# Fitting a minibinder to a bacterial transcriptional regulator

How can a small helical protein cover an oily surface while accommodating the charges and backbone groups around it? That is the problem posed by this site on a bacterial transcriptional regulator, where largely helical segments mix leucine, phenylalanine and valine with glycine and a few charged residues.

The target, possibly one domain of the full protein: MTDAELFRALGNDRRLQILAWLKDPTAHFPPQRDGDLIEDGVCGQLIAEKLGINASTLSEHMRVLQGCGLVIAKRIKQWTFYRRNGERLQALASIVGGI

The starting binder, 79 residues in three helices: DKIKEKLKKELFKELDRRKELVKKRGKRKGENAEEKLKKIKIAKKILELADVSEEIYKETLKEIKKKNKKLEEELEEEQ

This is the structural model for those sequences.
């Protein structure tokens, strides 16, 4: 992953907020009828509603985060669920010593 | 956990120190420090978002302290 892609992904307050919520989704989102908050992730609609943005704008944010490997998307029926890639974030933290 | 919080505080302090040392070297050598400063900013965001183990904090802190000491010594020698 390039520094430019990482900077773009982490250089947006909304995307940082999404990642922070996904670190502890049960603290920030209600139980879902479809998909488990921890195993499957948070439904995109719930994230968009909490941010006050439309579905198209959320999809753009999530595409950036997925492109860097920071978020994992899972489709169940017509709904897309997002969870944090904790292993990817931990791996990135270990290269911090290289700066 | 008290140990991880202490290590996190020390690491952020060393990253701030590295930011200042990188700026100082850029000014003295007429180099563009912008990429290095961006990497430090990203590193802080990663550390805030990741669930970092005590071992990673210790290893990262040791590496940054070593690099800061080296850069500081280089700046003192290039008077």

All structures and binding effects here come from a prediction model, not from measurement. Each step changes the baseline, the best design so far, and its changes carry forward only if they improve on it. Changed residues always belong to the binder.

## Step 1

What happens when Thr60 goes to Trp and Lys67 to Met? The design is predicted to bind more weakly. In the baseline's third helix, Thr60 rests on target Val96, and Lys67 hydrogen-bonds to the backbone of target Gly97 and Gly98. The variant cannot be placed reliably, so crowding by tryptophan and loss of lysine's donor group are only possible causes.

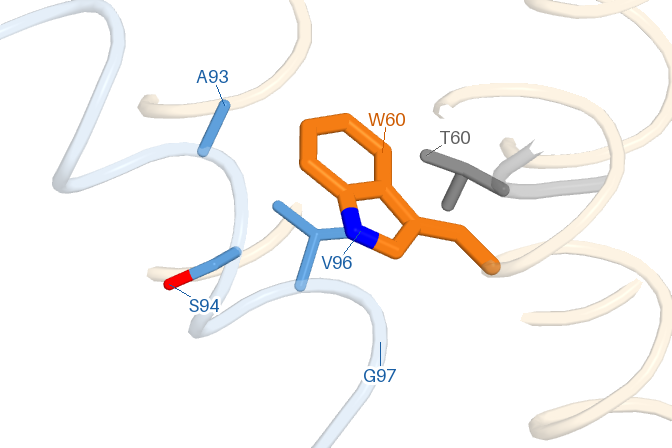
Thr60 to Trp near target Ala93, Val96 and Gly97, with the old side chain gray, the new one orange and target residues blue. The close-ups each come from a single predicted structure, whose polar contacts are dashed; the text counts only contacts that most of the models share.

## Step 2

How do Ala50 to Val and Ile56 to Phe fare? Predicted binding hardly moves, and the baseline stays. Position 50, in a loop, still meets target Leu89, and position 56, in the third helix, still meets target Ala93. The larger side chains find no new partners.

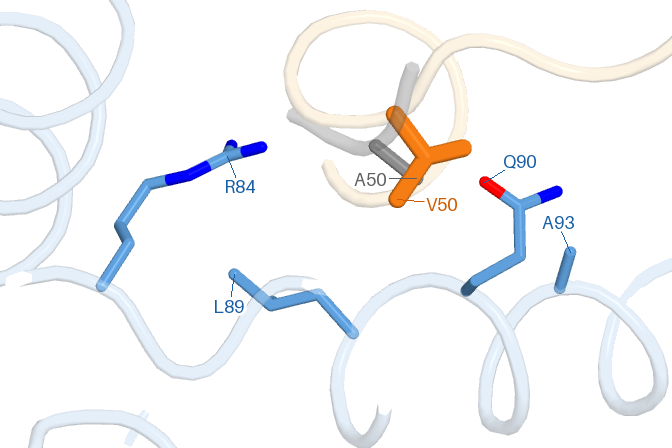
Ala50 to Val beside target Arg84, Leu89 and Ala93.

## Step 3

What follows from Arg18 to Glu with Leu49 to Ser? The predicted effect is negative. Arg18, in the first helix, had hydrogen-bonded to the backbone of target Ile99, while Leu49, in the second, covered target Leu19 and Ala20. Serine would leave that oily patch bare, but with no dependable model of the complex, either change could be responsible.

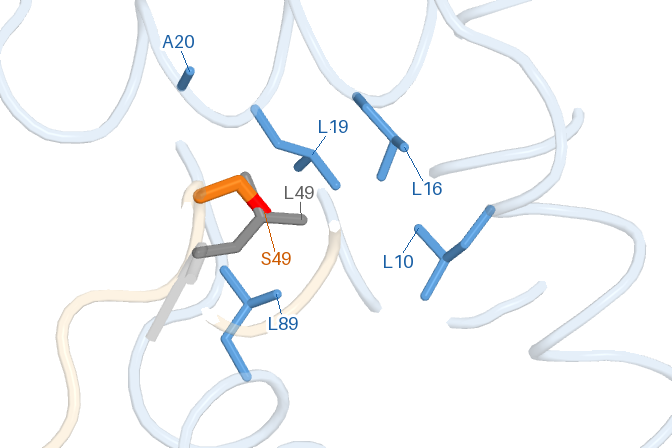
Leu49 to Ser near target Leu16, Leu19 and Ala20.

## Step 4

What do Ile46 to Met and Glu63 to Gln do? The modelled interaction gets stronger, making this the baseline. Position 46, in the second helix, switches from target Leu92 and Ala93 to Leu6, Phe7 and Leu10. Gln63 stays against target Gly97, while Lys67 loses its backbone bonds. Methionine's reach may help, as may removing a negative charge near the target's carbonyls.

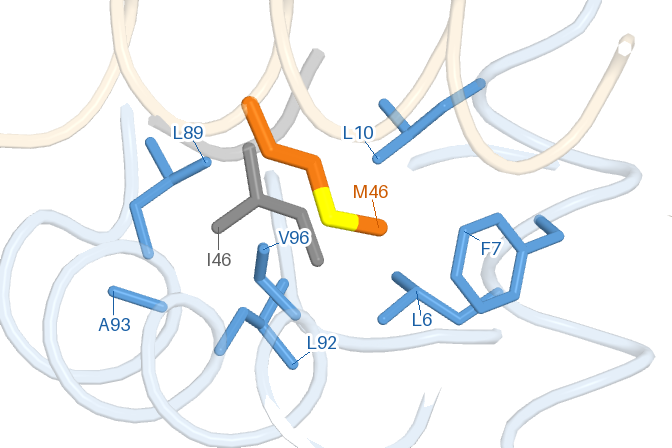
Ile46 to Met among target Leu6, Phe7, Leu10, Leu92 and Ala93.

## Step 5

How does the binder respond to Ile40 to Val and Leu47 to Ala? It is less likely to bind, by the model. Ile40 had only grazed target Ile99, whereas Leu47 lay against target Val96. Shortening Leu47 plausibly removes useful hydrophobic cover, though the variant's placement is too uncertain to tell.

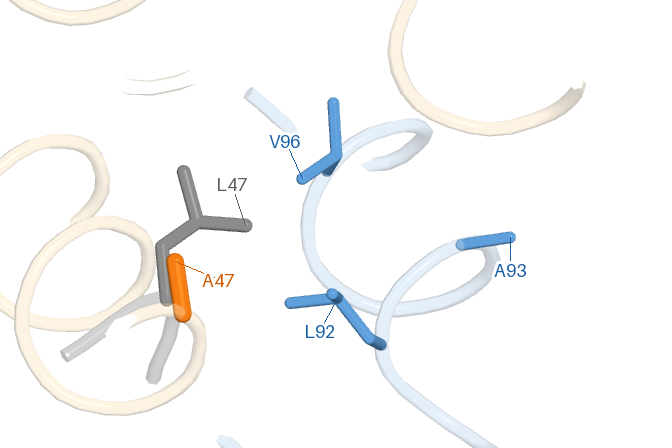
Leu47 to Ala beside target Leu92, Ala93 and Val96.

## Step 6

Where do Met46 to Phe and Lys67 to Gln lead? The modelled interaction gets weaker. The ring keeps target Leu10 but trades Leu6 and Phe7 for Leu89, Leu92 and Ala93. Gln67 bonds to the backbone of target Gly97, giving up lysine's contact with Gly98 and Ile99. A rigid ring may fit poorly here, or the long lysine may be missed.

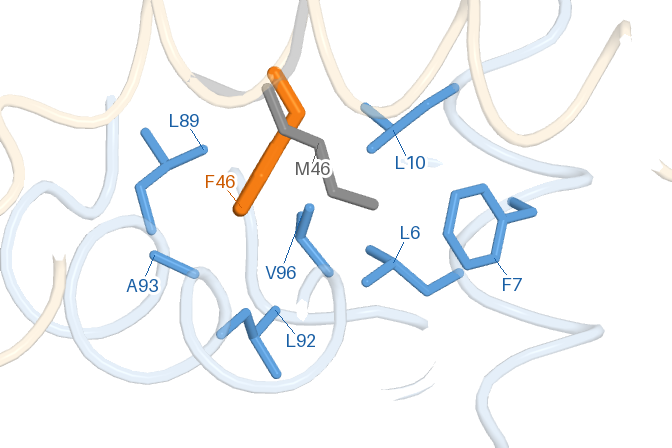
Met46 to Phe among target Phe7, Leu10, Leu89 and Leu92.

## Step 7

What comes of Ile56 to Leu and Gln63 to Asn? The predicted effect is about neutral, so neither is kept. Leu56 adds target Ser94 to its contact with Ala93, and the shorter amide at 63 still reaches target Gly97. Both changes preserve the original chemistry.

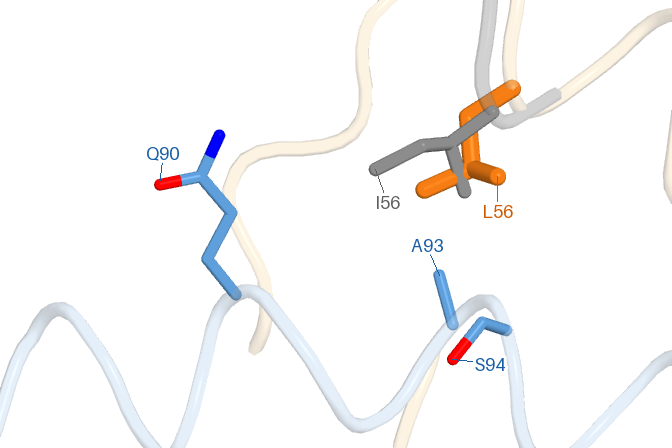
Ile56 to Leu beside target Gln90, Ala93 and Ser94.

## Step 8

What is the effect of Met46 to Ile with Thr60 to Asn? The design is predicted to bind far more tightly and becomes the baseline. Ile46 returns to target Leu92 and Ala93. Where threonine simply leaned on target Val96, Asn60 hydrogen-bonds to the backbone of Ala93, Val96 and Gly97. Its amide seems well suited to the end of this target helix, where carbonyls often lack partners, although the return of isoleucine may contribute too.

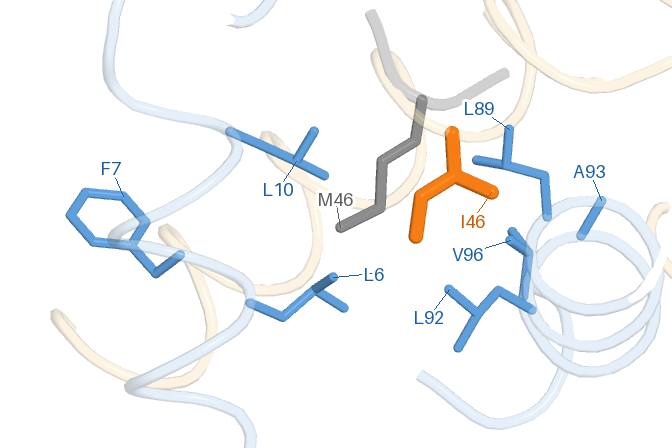
Met46 to Ile among target Phe7, Leu10, Leu92 and Ala93.

## Step 9

How do Arg18 to Met and Glu35 to Tyr turn out? The predicted effect is positive, and both enter the baseline. Glu35, in the second helix, had placed a negative charge close to target Asp3. Tyrosine instead hydrogen-bonds to Asp3 and lies against target Phe7, probably turning repulsion into attraction. Met18 gives up the bond to the backbone of target Ile99, but binder Lys36 now supplies one.

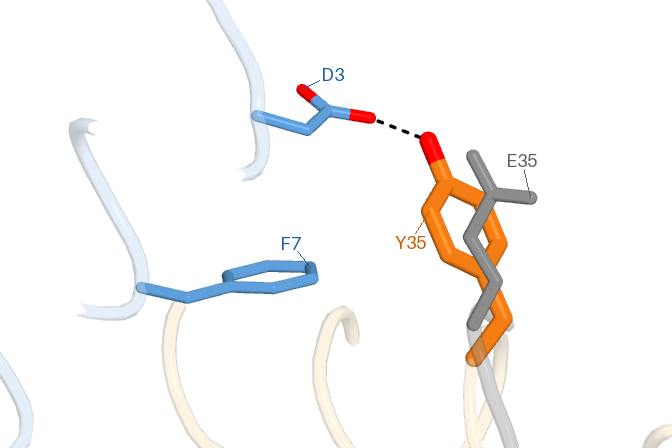
Glu35 to Tyr beside target Asp3 and Phe7.

## Step 10

What results from Leu49 to Glu and Asn60 to Thr? The binder is much less likely to bind, by the model. Glu49 makes backbone bonds with target Lys23 and Arg84 but abandons Leu19, Ala20 and Leu89. Thr60 keeps target Val96 but loses asparagine's hydrogen bonds. Both hydrophobic cover and polar anchoring disappear, and either could explain the drop.

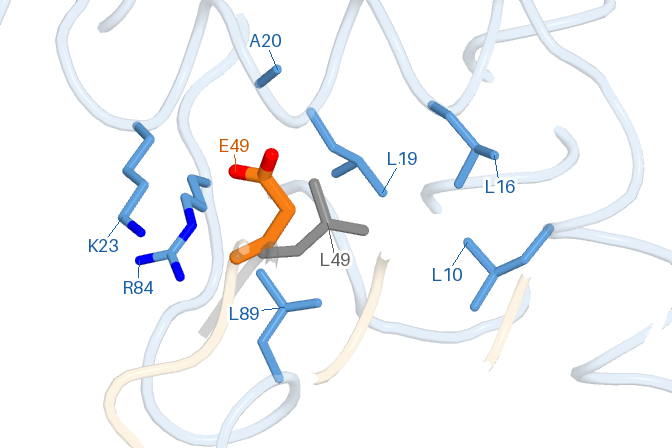
Leu49 to Glu near target Leu19, Ala20, Lys23, Arg84 and Leu89.

## Step 11

What happens with Ile42 to Met and Lys45 to Asp? The modelled interaction holds about level, leaving the baseline in place. In the second helix, Met42 covers target Leu6, Phe7 and Leu10 as isoleucine did. Asp45 still touches target Leu16 but loses the bond to Leu10's backbone, which therefore looks dispensable.

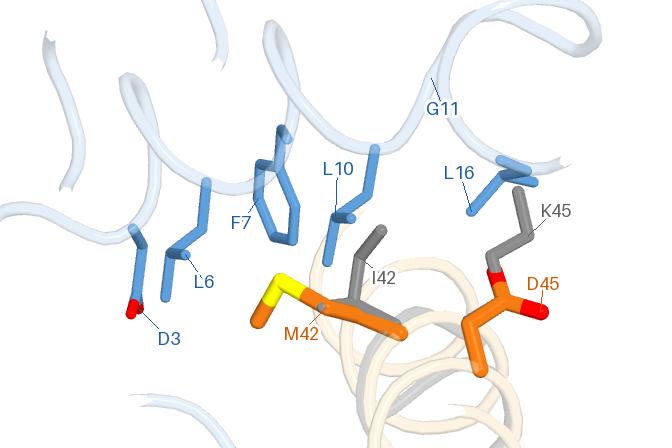
Ile42 to Met and Lys45 to Asp near target Leu6, Phe7, Leu10 and Leu16.

## Step 12

How does Ile42 to Met fare alongside Ser53 to Pro? The design is about as likely to bind as the baseline, by the model, and is set aside. Met42 retains target Leu6 and Phe7 but not Leu10. In the loop, Pro53 touches target Gln90 where serine had no lasting partner, with no evident net benefit.

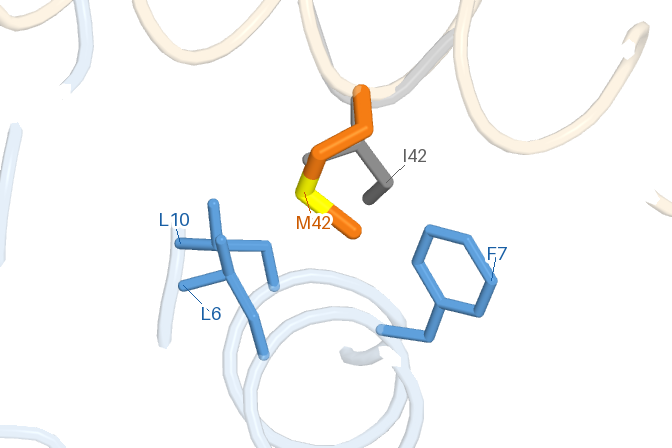
Ile42 to Met beside target Leu6, Phe7 and Leu10.

## Step 13

What about Ile42 to Met with Glu77 to Ala? Predicted binding is essentially unchanged, and so is the baseline. Position 77, late in the third helix, makes no stable target contact either way. That makes this a fairly clean sign that methionine can stand in at 42, even without reaching target Leu10.

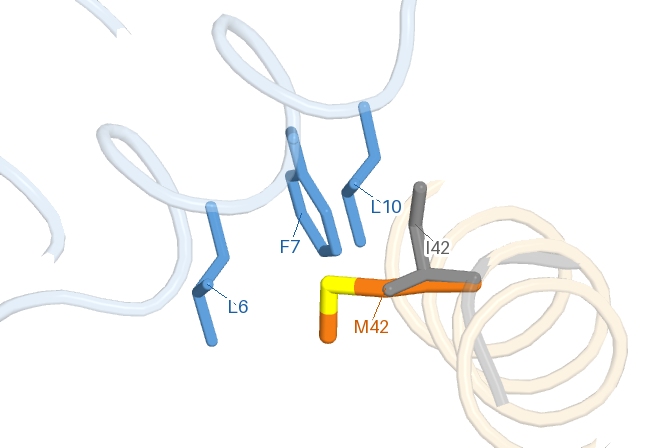
Ile42 to Met near target Leu6, Phe7 and Leu10.

## Step 14

What do Ala50 to Leu and Asp51 to Glu do to the complex? The modelled interaction gets much weaker. Leu50 keeps target Leu89 and adds Ala93, but loses alanine's backbone bond to Lys23. Glu51 drops the salt bridge to target Arg84 and only brushes Lys23. Since valine at 50 was tolerated earlier, the loop may accept modest growth but be displaced by these longer side chains.

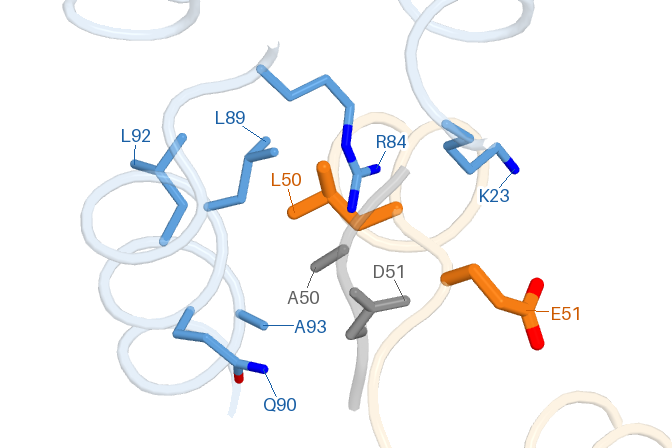
Ala50 to Leu and Asp51 to Glu near target Lys23, Arg84, Leu89 and Ala93.

## Step 15

What follows when Ile42 goes to Met and Glu48 to Arg? The predicted effect is negligible, and the baseline stands. Met42 again meets target Leu6 and Phe7. Position 48 bonds to target Lys23 through its own backbone, which probably explains why the contact survives a reversal of charge.

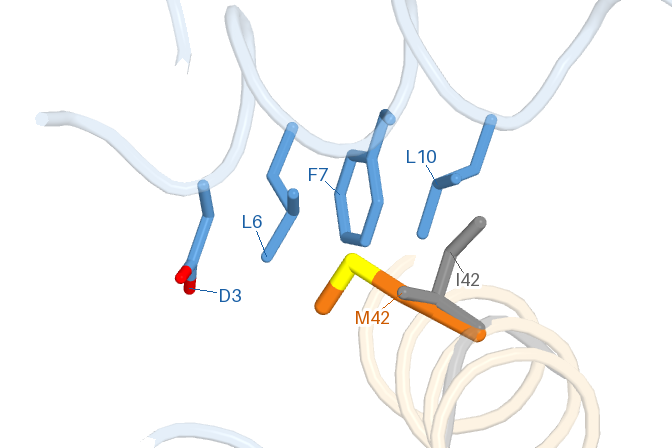
Ile42 to Met near target Asp3, Leu6, Phe7 and Leu10.

## Step 16

How do Tyr35 to Lys and Leu49 to Tyr play out? The design is predicted to bind far more weakly. Lys35 loses tyrosine's hold on target Asp3 and Phe7, forming no steady salt bridge in exchange. Tyr49 keeps target Leu19 and Ala20 but swaps Leu89 for Leu16, and Asp51's bridge to target Arg84 breaks. The lost ring at 35 and the added ring at 49 are both plausible causes.

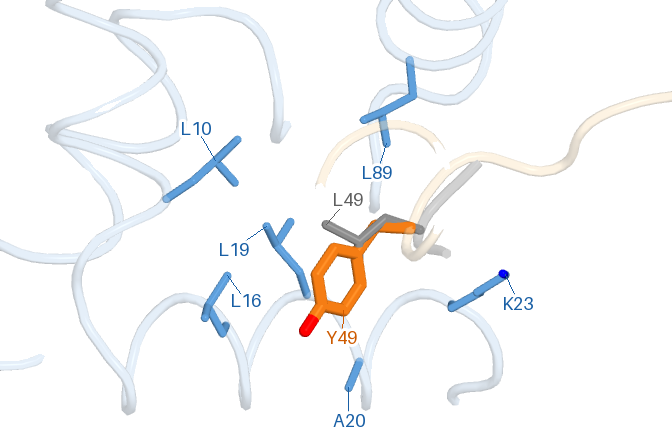
Leu49 to Tyr among target Leu16, Leu19, Ala20 and Leu89.

## Step 17

What comes of Ile46 to Met with Leu49 to Phe? The predicted effect is strongly negative. Met46 keeps target Leu10 and Leu92 but loses Ala93. Phe49 keeps target Ala20 and picks up Leu16, leaving Leu19 and Leu89. Both changes are hydrophobic, so shape probably matters. Methionine at 46 was part of an earlier gain, which casts more suspicion on the ring, though the surrounding binder now differs.

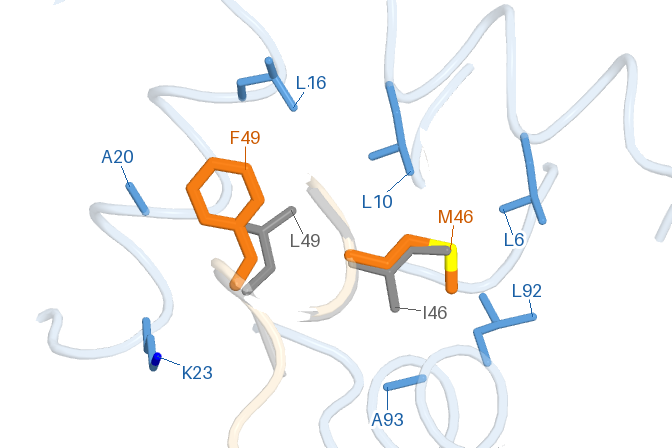
Leu49 to Phe and Ile46 to Met near target Leu10, Leu16, Ala20, Leu92 and Ala93.

## Step 18

Where do Lys38 to Leu and Ala50 to Asp take the design? It becomes far less likely to bind, by the model. Leu38, in the second helix, keeps target Phe7 and adds Asp3, while binder Lys39 loses its salt bridge to Asp3 and Tyr35 leaves Phe7. Asp50 gains a bridge to target Arg84 but loses the backbone bond to Lys23. Holding a charge against target Leu89 may cost more than the new bridge repays.

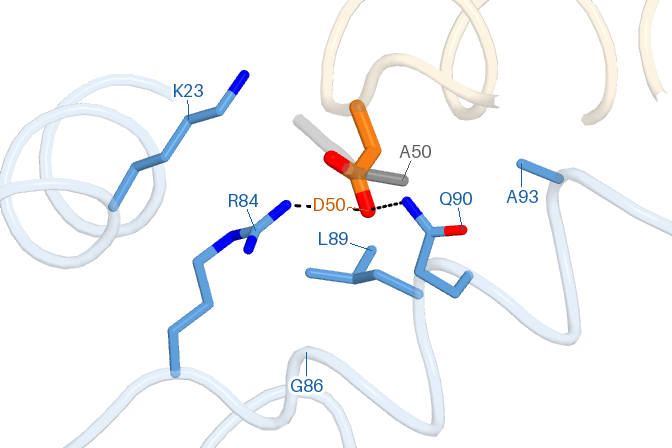
Ala50 to Asp near target Lys23, Arg84 and Leu89.

## Step 19

What do Lys45 to Ala and Lys66 to Glu bring? Predicted binding stays much the same, and neither is kept. Ala45 loses the bond to the backbone of target Leu10 and scarcely reaches Leu16, again suggesting that this lysine adds little. Position 66, in the third helix, has no consistent target partner before or after.

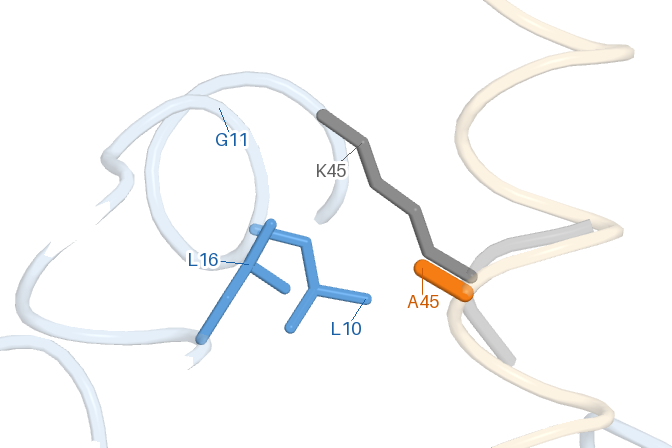
Lys45 to Ala near target Leu10, Gly11 and Leu16.

## What this target wants from a binder

The best design comes from step 9 and carries Arg18 to Met, Glu35 to Tyr, Thr60 to Asn and Glu63 to Gln. It is predicted to bind far more tightly than the starting binder, with a confidently modelled interface.

Its sequence: DKIKEKLKKELFKELDRMKELVKKRGKRKGENAEYKLKKIKIAKKILELADVSEEIYKENLKQIKKKNKKLEEELEEEQ

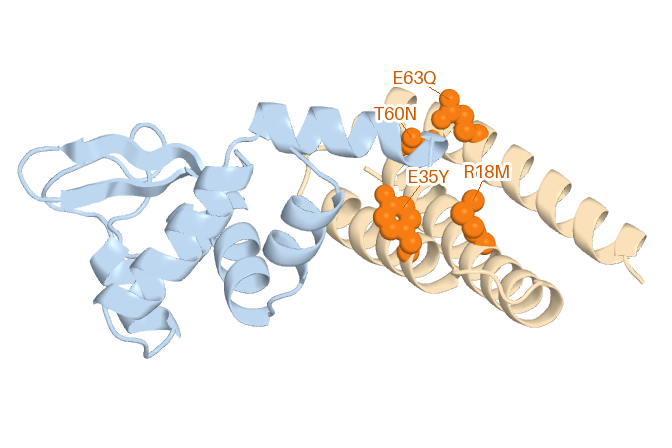
The final complex, with the target pale blue, the binder pale orange and side chains that differ from the start as orange spheres.

The predictions favor an aliphatic face on the binder's second helix: Ile or Met at 42 against target Leu6 and Phe7, Ile46 against Leu10, Leu92 and Ala93, Leu47 against Val96, and Leu49 against Leu19, Ala20 and Leu89. Around it, they favor matched polar partners: Tyr35 and Lys39 at target Asp3, Asp51 at Arg84, and Asn60 donating hydrogen bonds to the backbone around Ala93 and Gly97. A neutral amide at 63 and lysine at 67 complete that edge, while positions 45, 48, 53, 56, 66 and 77 appear tolerant.

Because changes came in pairs, individual roles remain inferences. With that caution, the predictions argue against an acid at 35 beside target Asp3, rings at 46 or 49, polar residues at 49, a shortened Leu47, and long or charged side chains at 50.